# Side chains at the interface of a minibinder and a sensor protein

A phenylalanine on a β-strand lies at the heart of the binding site on this target, a sensor protein, with other aromatic residues beside it and charged ones around them. The binder is a helical minibinder of 94 residues. All structures and binding outcomes here come from computation, and none has been measured.

Target sequence, possibly a single domain of the protein: MTVETLGDTLAAVERERKRLEVYTTDSDVAAELQRQFTTRNVTVEYRRAAAFEDGFVVIRDGDGEFRGALGLEGFDAVLSPEIHPPWTLNEDVPDTRELFDFLENTLFAAYDRRRMLAAAREIEERAWRSAAGRLYAGFQREAAFDDQRAVYGRLTARGELSVTAFVDGARESTDDIPLVAGSGELGQFWLVAFDGAGDDYGKCALVAEERRPGRYYGFWTYDPELVDELFAHLETSYDVPSA

Starting binder sequence: MLVDALEKLVEKIRDKAKEVGFKKEKAHELIDRALSLIEEFKKNPSNKKEFYKELYDVFSKLANELEENKKYRPNVDEQLIYALYGIYKARKAS

This is the structural model for those sequences.
Amino acid sequence: MTVETLGDTLAAVERERKRLEVYTTDSDVAAELQRQFTTRNVTVEYRRAAAFEDGFVVIRDGDGEFRGALGLEGFDAVLSPEIHPPWTLNEDVPDTRELFDFLENTLFAAYDRRRMLAAAREIEERAWRSAAGRLYAGFQREAAFDDQRAVYGRLTARGELSVTAFVDGARESTDDIPLVAGSGELGQFWLVAFDGAGDDYGKCALVAEERRPGRYYGFWTYDPELVDELFAHLETSYDVPSA
Amino acid sequence: MLVDALEKLVEKIRDKAKEVGFKKEKAHELIDRALSLIEEFKKNPSNKKEFYKELYDVFSKLANELEENKKYRPNVDEQLIYALYGIYKARKAS
Repeated sequence: MTVETLGDTLAAVERERKRLEVYTTDSDVAAELQRQFTTRNVTVEYRRAAAFEDGFVVIRDGDGEFRGALGLEGFDAVLSPEIHPPWTLNEDVPDTRELFDFLENTLFAAYDRRRMLAAAREIEERAWRSAAGRLYAGFQREAAFDDQRAVYGRLTARGELSVTAFVDGARESTDDIPLVAGSGELGQFWLVAFDGAGDDYGKCALVAEERRPGRYYGFWTYDPELVDELFAHLETSYDVPSA
Repeated sequence: MLVDALEKLVEKIRDKAKEVGFKKEKAHELIDRALSLIEEFKKNPSNKKEFYKELYDVFSKLANELEENKKYRPNVDEQLIYALYGIYKARKAS
């Protein structure tokens, strides 16, 4: 697939249908997951089940095939996200990693800014750990990027990691962080992409469109082909500094 | 006991798969791996967390492989979901 806009990445993921089956007695949690993930291409089915005392979520593809399952407690990153700097690494905190693996290429419909930030931190943490490669981040507006300047300043000082920020209508920054100004889609999308430092297994990205004030429609991915196409789009569409 | 119940479930799946001539080689490999992991754990139950982690992975893959032939074993899907939940809780408790 050729990516000509950030919206093309959404369209690519929209072709994959998924069903989340939520087994729990807690109807409030089930309703919250329905709010976050019900889209035209993702359905969330509540199944009241006393046998699943702590809750369990099963994911199936569009053909109904089982793709995976995860305990509902593993969903804390999307139900009660805690925001940490990316360098506060705990490589043995598997619940968050499992959730992100579980929900890759799964459209979310109504993420608030806190949930978006939690997801962005996962991409940033992988870049921090690698200490090399290219990290591209768009926070829509310069003011939003300013809120992240301390975090991104530290990321760009990390080893050989190269950081480039994208904003709608911003002027060039005097910081160590190259700031690419553009128009159109950059004002609509929160994005964070990491090129894996040349390792396909390290490639990841978060792409989400603000479809209502403070509410995001998007996904994250570990598909190296999609990440490569995203990098190619950004580099061909905007004046990205080579160093 | 959870491990005994899981073994009986896998044996039931194995026996039914042989009876109906289920052809997917990957499913038979996963059945054998599950039984081998359980047998090894019963002999030396010293690494519970790693055992339940590996068993969860095997049961997840087995659930996927069995989905394509639901007309022969429709209730196996639900039993596997309950089993996965049990293994998940045991892994977290370890």

That phenylalanine is F56, and its aromatic neighbours include the target's loop residues F52 and F66. The binder meets this surface with helices 3 and 4. Each variant is made from, and compared with, the best design so far, called the parent.

## 1. L84R

Is the L84R variant predicted to be a stronger or weaker binder than the parent?

Far weaker. In the parent, L84 on helix 4 rests against the target's F56 and F66, but the arginine variant has no reliable bound structure. A charge is probably too costly to bury between these rings, so leucine stays.

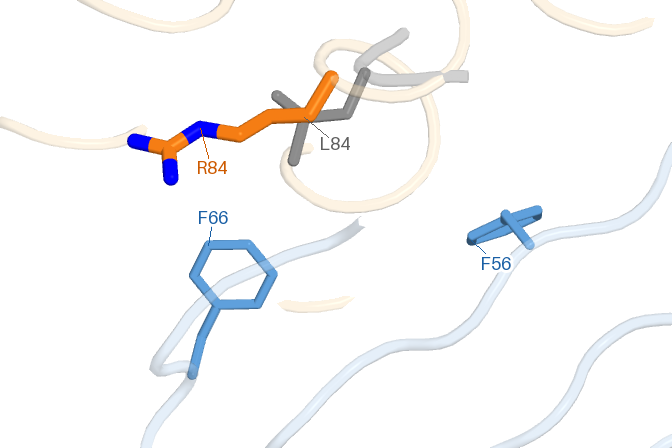
L84R beside the target's F56 and F66, with the old side chain in gray, the new one in orange and target residues in blue. Only one of the repeated predictions is pictured each time, with dashes for its possible hydrogen bonds; the discussion ignores those that don't recur across predictions.

## 2. R91Y

If you tried R91Y in the binder, what would you anticipate for binding?

A large predicted decline. R91 on helix 4 forms a salt bridge with the target's E98, and with tyrosine there the binder cannot be placed with confidence. A neutral ring cannot replace that charge pairing, which may explain the loss. Arginine is kept.

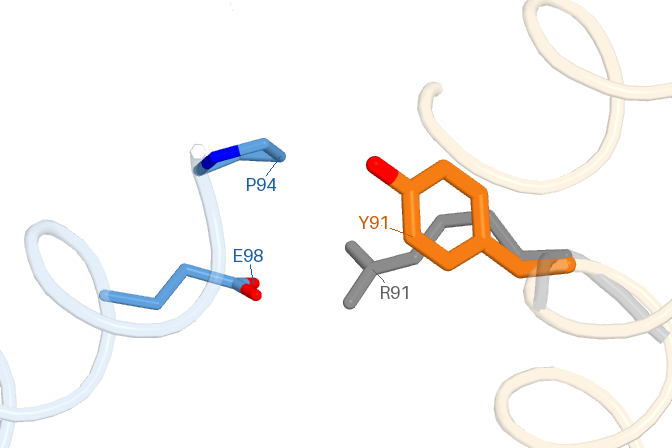
R91Y laid onto the parent's pose, near the target's P94 and E98.

## 3. Y88F

Does Y88F leave predicted binding increased, decreased or unchanged?

Greatly decreased. Y88 on helix 4 lies against the target's F56, L70 and G71. Phenylalanine keeps the ring, yet the binding mode becomes uncertain. This points to a role for the hydroxyl, although the parent's packing contacts do not explain it. Tyrosine remains.

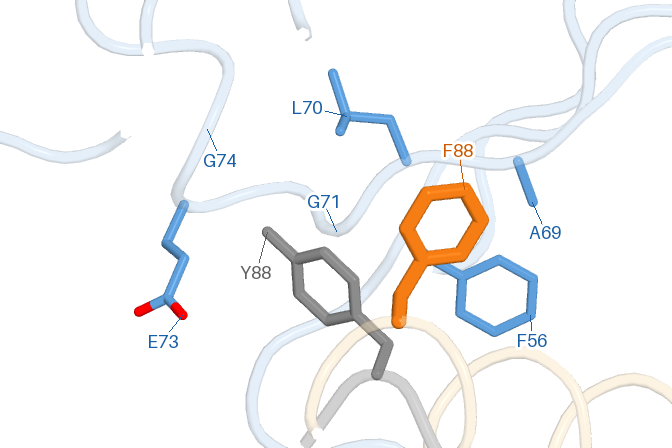
Y88F with the target's F56, L70, G71 and E73.

## 4. A63Q/Y88L

Should A63Q/Y88L bind more strongly or more weakly than the parent?

Much more weakly, by prediction, and with no dependable pose. The parent's A63 on helix 3 touches the target's F66, while its Y88 covers F56, L70 and G71. Glutamine brings a polar group to a nonpolar contact and leucine removes a ring and its hydroxyl. Either could be responsible, and neither is kept.

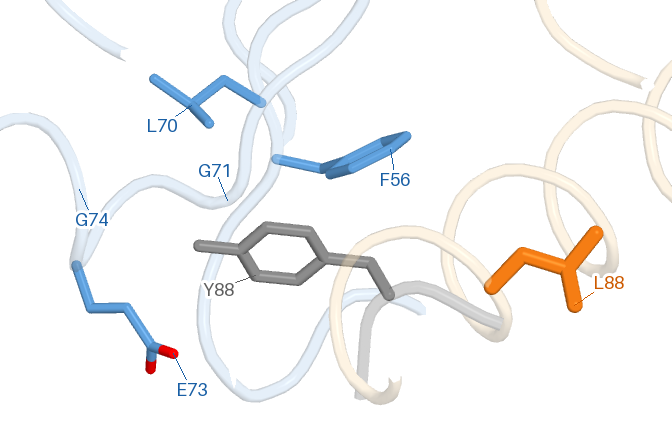
Y88L overlaid on the parent's pose, beside the target's F56, L70, G71 and E73.

## 5. L84I

What would you expect L84I to do to binding?

A decline is predicted. Isoleucine at binder position 84 still meets the target's F56 and F66, so the contacts alone do not account for it. Branching closer to the backbone may fit the rings, or the helix, less comfortably. The parent keeps leucine.

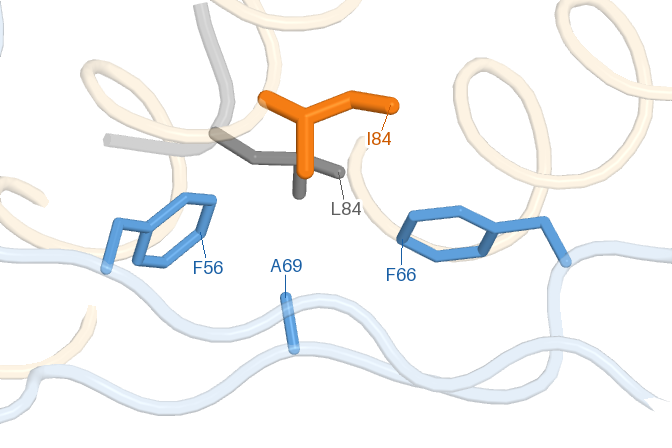
L84I next to the target's F56, F66 and A69.

## 6. I81M

How would you classify the effect of I81M on binding?

As a large predicted decrease. I81 on helix 4 nestles among the target's F52, F56, V58 and F66, whereas the methionine variant finds no convincing placement. Methionine is also hydrophobic, so this pocket seems to need isoleucine's compact, branched shape too. The substitution is dropped.

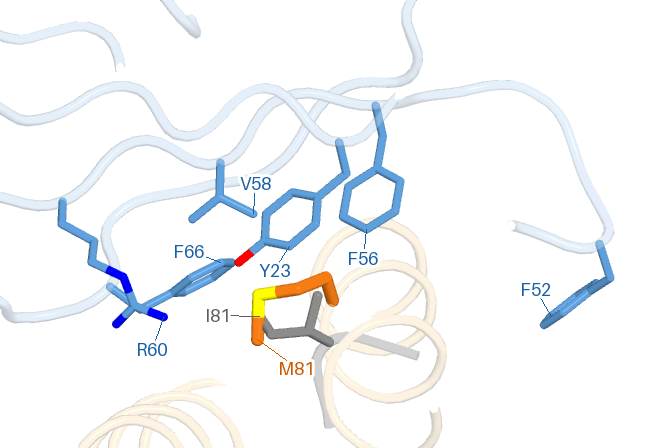
I81M among the target's Y23, F52, F56, V58 and F66.

## 7. L84S

Is L84S likely to be a stronger or weaker binder than the parent?

Far weaker in the prediction, with its position on the target unresolved. Serine is small and polar, and probably leaves empty the space that the binder's L84 fills against the target's F56 and F66. The parent stands.

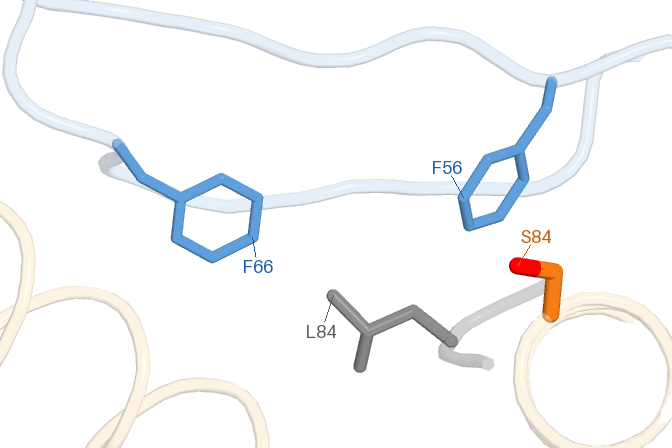
L84S placed on the parent's pose, with the target's F56 and F66.

## 8. M1S/A63I

If you made M1S/A63I, what outcome would you anticipate?

A predicted improvement, and this variant becomes the parent. Binder position 1, in a loop, has no lasting target contact before or after. At position 63, isoleucine touches the target's F66 as alanine does, but offers more nonpolar surface.

Elsewhere, the binder's S60 now meets F66, while its E67 stops packing against that ring. The binder's Y88 gains hydrogen bonds to the target's E73 and the backbone of G71, which may help explain the Y88F result. Location makes A63I the likelier cause of the gain, but the substitutions are not tested separately.

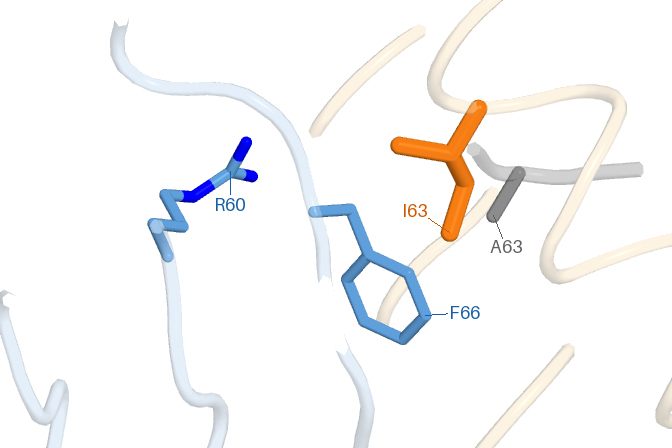
A63I beside the target's R60 and F66.

## 9. Y85D

With Y85D, is modelled binding increased, decreased or unchanged?

Sharply decreased, and no trustworthy complex emerges. Y85 on helix 4 lies against the target's F52 and F56 and hydrogen-bonds to the backbone of E53 and D54. Aspartate gives up the ring and brings negative charge toward an acidic loop, both plausible penalties. Tyrosine stays.

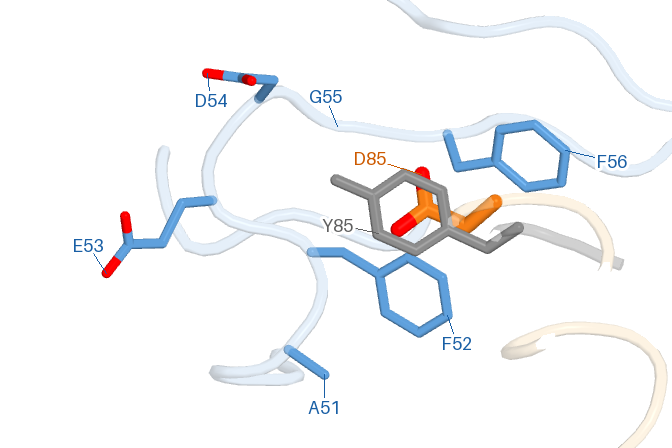
Y85D with the target's F52, E53, D54 and F56.

## 10. Y85V

Does Y85V make a stronger or weaker binder than the parent?

A much weaker one is predicted, with no settled pose. Valine is nonpolar, but probably too short to span the target's F52 and F56, and its side chain cannot hydrogen-bond to the loop backbone. Hydrophobicity alone seems insufficient at binder position 85, and the parent is retained.

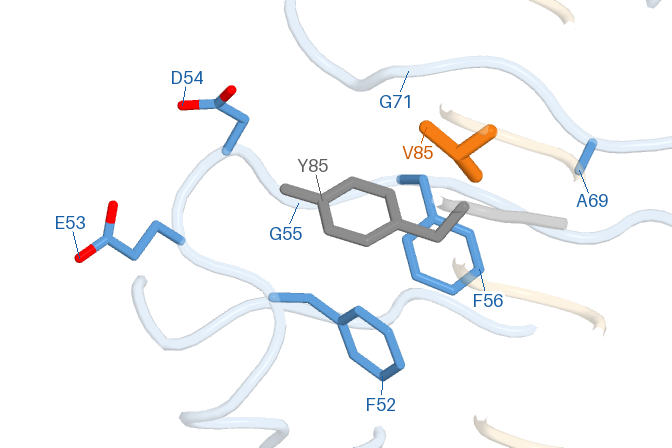
Y85V near the target's F52, E53, D54 and F56.

## 11. Y56A

What outcome would you expect from Y56A in the binder?

A steep decline in predicted binding. The binder's Y56, on helix 3, hydrogen-bonds to the backbone of the target's strand residue A69. With alanine the bound arrangement is in doubt, plausibly because a methyl group has neither the reach nor the hydroxyl for that bond. Tyrosine is kept.

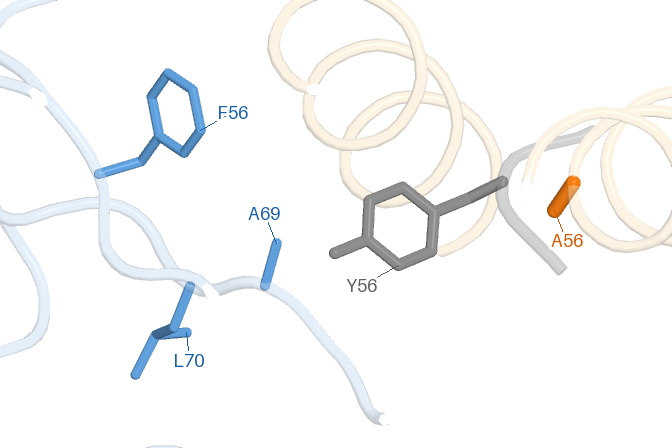
The binder's Y56A beside the target's F56, A69 and L70.

## 12. I81E/L84A

Would you class binding after I81E/L84A as increased, decreased or unchanged?

Greatly decreased, by prediction, with no reliable placement. The parent's I81 contacts the target's Y23, F52, F56, V58 and F66, and its L84 adjoins F56 and F66. Glutamate would bury a charge and alanine would leave a gap, though their shares of the loss cannot be separated. Both are set aside.

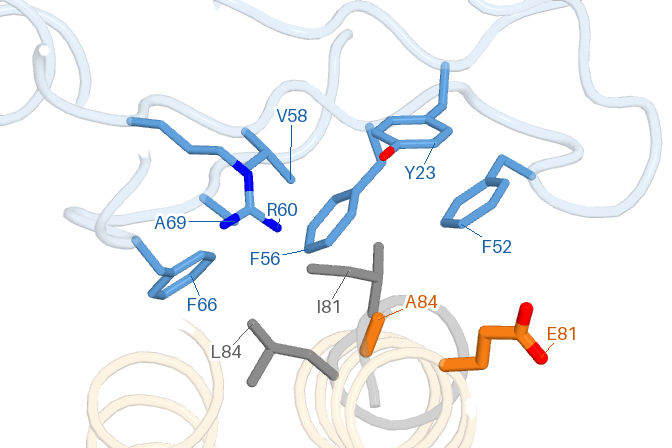
I81E/L84A laid onto the parent's pose, among the target's Y23, F52, F56, V58 and F66.

## 13. I63D

Is I63D expected to bind more strongly or more weakly than the parent?

Far more weakly, in the computed ranking. The binder's I63 leans on the target's F66, while the aspartate variant has no well-defined binding mode. Alanine and isoleucine both make this contact, suggesting that the ring prefers a nonpolar neighbour to a carboxylate. Isoleucine remains.

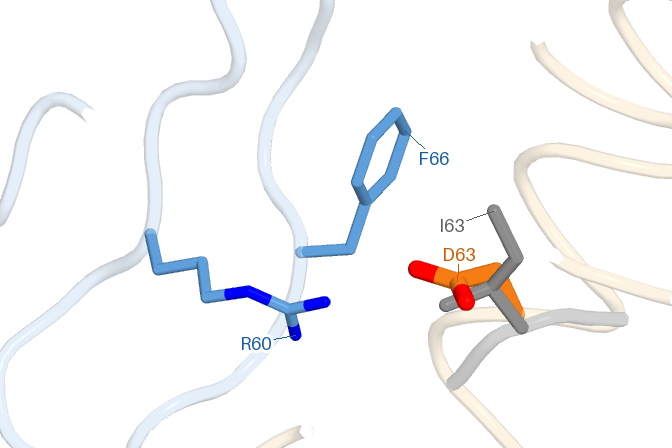
I63D overlaid on the parent's pose, near the target's R60 and F66.

## 14. I81W

If you tried I81W, what would you anticipate?

A large predicted decline, leaving the pose uncertain. Tryptophan might seem a natural partner for the target's Y23, F52, F56 and F66, but it is probably too bulky for the space that the binder's I81 occupies. As with methionine, shape appears to matter, and the parent is unchanged.

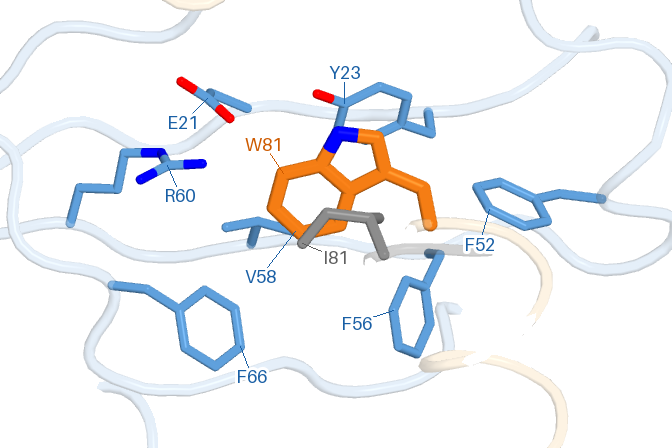
I81W among the target's Y23, F52, F56, V58 and F66.

## 15. S60K/L84G

Does S60K/L84G increase binding, decrease it or leave it unchanged?

Predicted binding decreases greatly, and the complex is poorly defined. The binder's S60 on helix 3 and L84 on helix 4 both touch the target's F66, with L84 also reaching F56. Lysine may crowd F66, while glycine removes packing and may loosen the helix. Neither effect is isolated, and neither substitution goes forward.

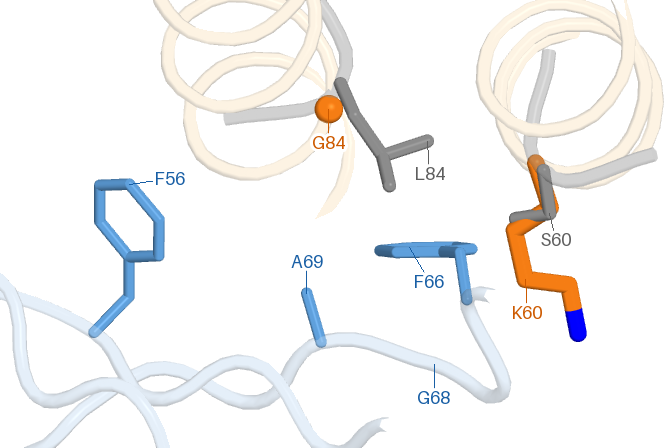
S60K/L84G with the target's F56, F66, G68 and A69.

## 16. I63L/I81R

Is the I63L/I81R variant a stronger or weaker binder than the parent?

Far weaker, according to the prediction, and without a credible pose. Leucine is a mild change where the binder's I63 meets the target's F66, whereas arginine puts a long, charged side chain into the hydrophobic pocket that I81 fills. Chemistry casts more suspicion on I81R, but the pair cannot settle this. Both isoleucines stay.

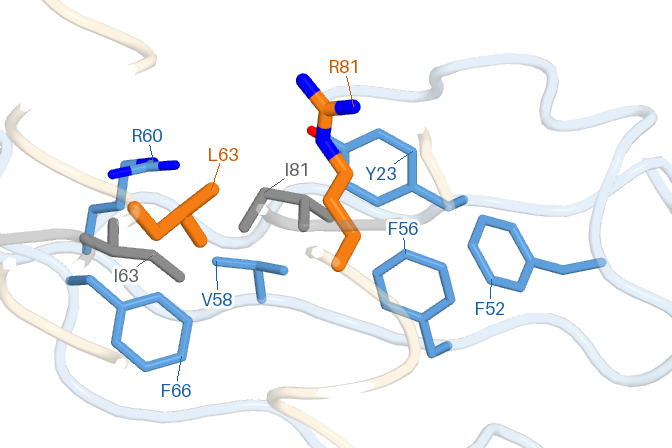
I63L/I81R near the target's Y23, F52, F56, V58, R60 and F66.

## 17. E67D/Y88G

What would you expect for binding with E67D/Y88G?

A severe predicted decline, with no clear bound structure. The parent's E67 on helix 3 pairs with the target's R60, and aspartate shortens its reach. Glycine removes the whole Y88 side chain, which packs against the target's F56, L70 and G71 and hydrogen-bonds to G71 and E73. Y88F suggests that losing tyrosine could suffice, but E67D is not tested alone. The parent stands.

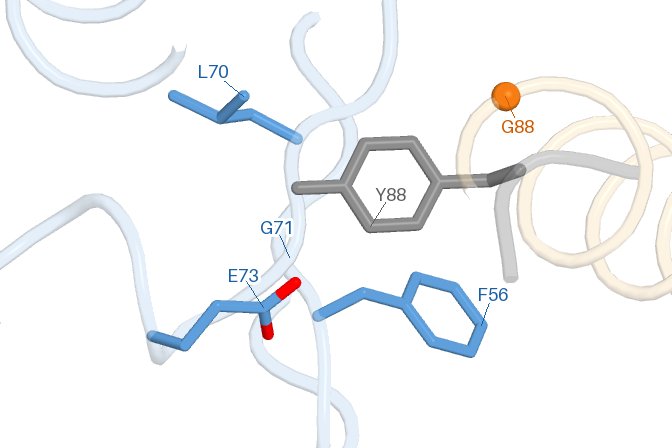
Y88G beside the target's F56, L70, G71 and E73.

## 18. N69L

Does N69L leave predicted binding increased, decreased or unchanged?

Increased, and the substitution is carried forward. Binder position 69, on helix 3, makes no persistent target contact as either asparagine or leucine, and the salt bridge from the binder's E67 to the target's R60 disappears. The contacts therefore do not explain the gain. Leucine favors helices more than asparagine does, so it may steady the binder's own fold.

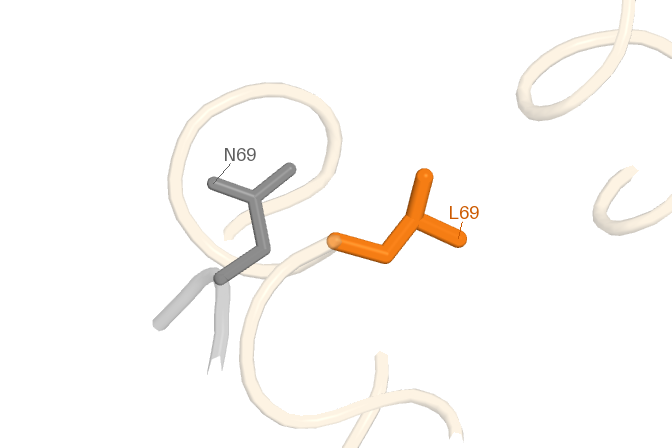
N69L in the binder, with no target residue close enough to be drawn.

## The resulting design

The best design overall carries M1S/A63I/N69L and is predicted to bind far better than the start, with a confidently modelled interface.

Final binder sequence: SLVDALEKLVEKIRDKAKEVGFKKEKAHELIDRALSLIEEFKKNPSNKKEFYKELYDVFSKLINELEELKKYRPNVDEQLIYALYGIYKARKAS

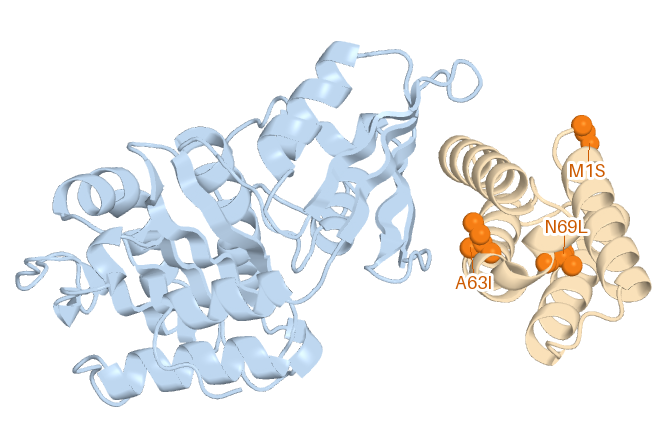
The whole final complex, with the target in pale blue, the binder in pale orange and side chains that differ from the start as orange spheres.

## What does this target want from a binder?

The predictions favor closely fitted nonpolar side chains against the target's F52, F56 and F66. On the binder, that means isoleucine at 81, leucine at 84 and a nonpolar residue at 63, which is isoleucine in the best design. They also favor tyrosines at binder positions 56, 85 and 88, which hydrogen-bond to the target's backbone, with Y85 and Y88 adding ring packing.

Around this core, the best design pairs its D77 with the target's R60, and its K89, R91 and K92 with the target's acidic D54, D95 and E98. Of these binder residues only R91 is tested, and arginine is strongly preferred to tyrosine. Away from the interface, leucine is favored over asparagine at 69.

The predictions argue against charges at the nonpolar contacts, a small side chain at 84, a longer or bulkier one at 81, and replacing the tyrosines at 56, 85 or 88. Even the conservative substitutions L84I, I81M and Y88F weaken computed binding, so this site appears to need the exact shape and polar groups of these side chains as well as their hydrophobicity.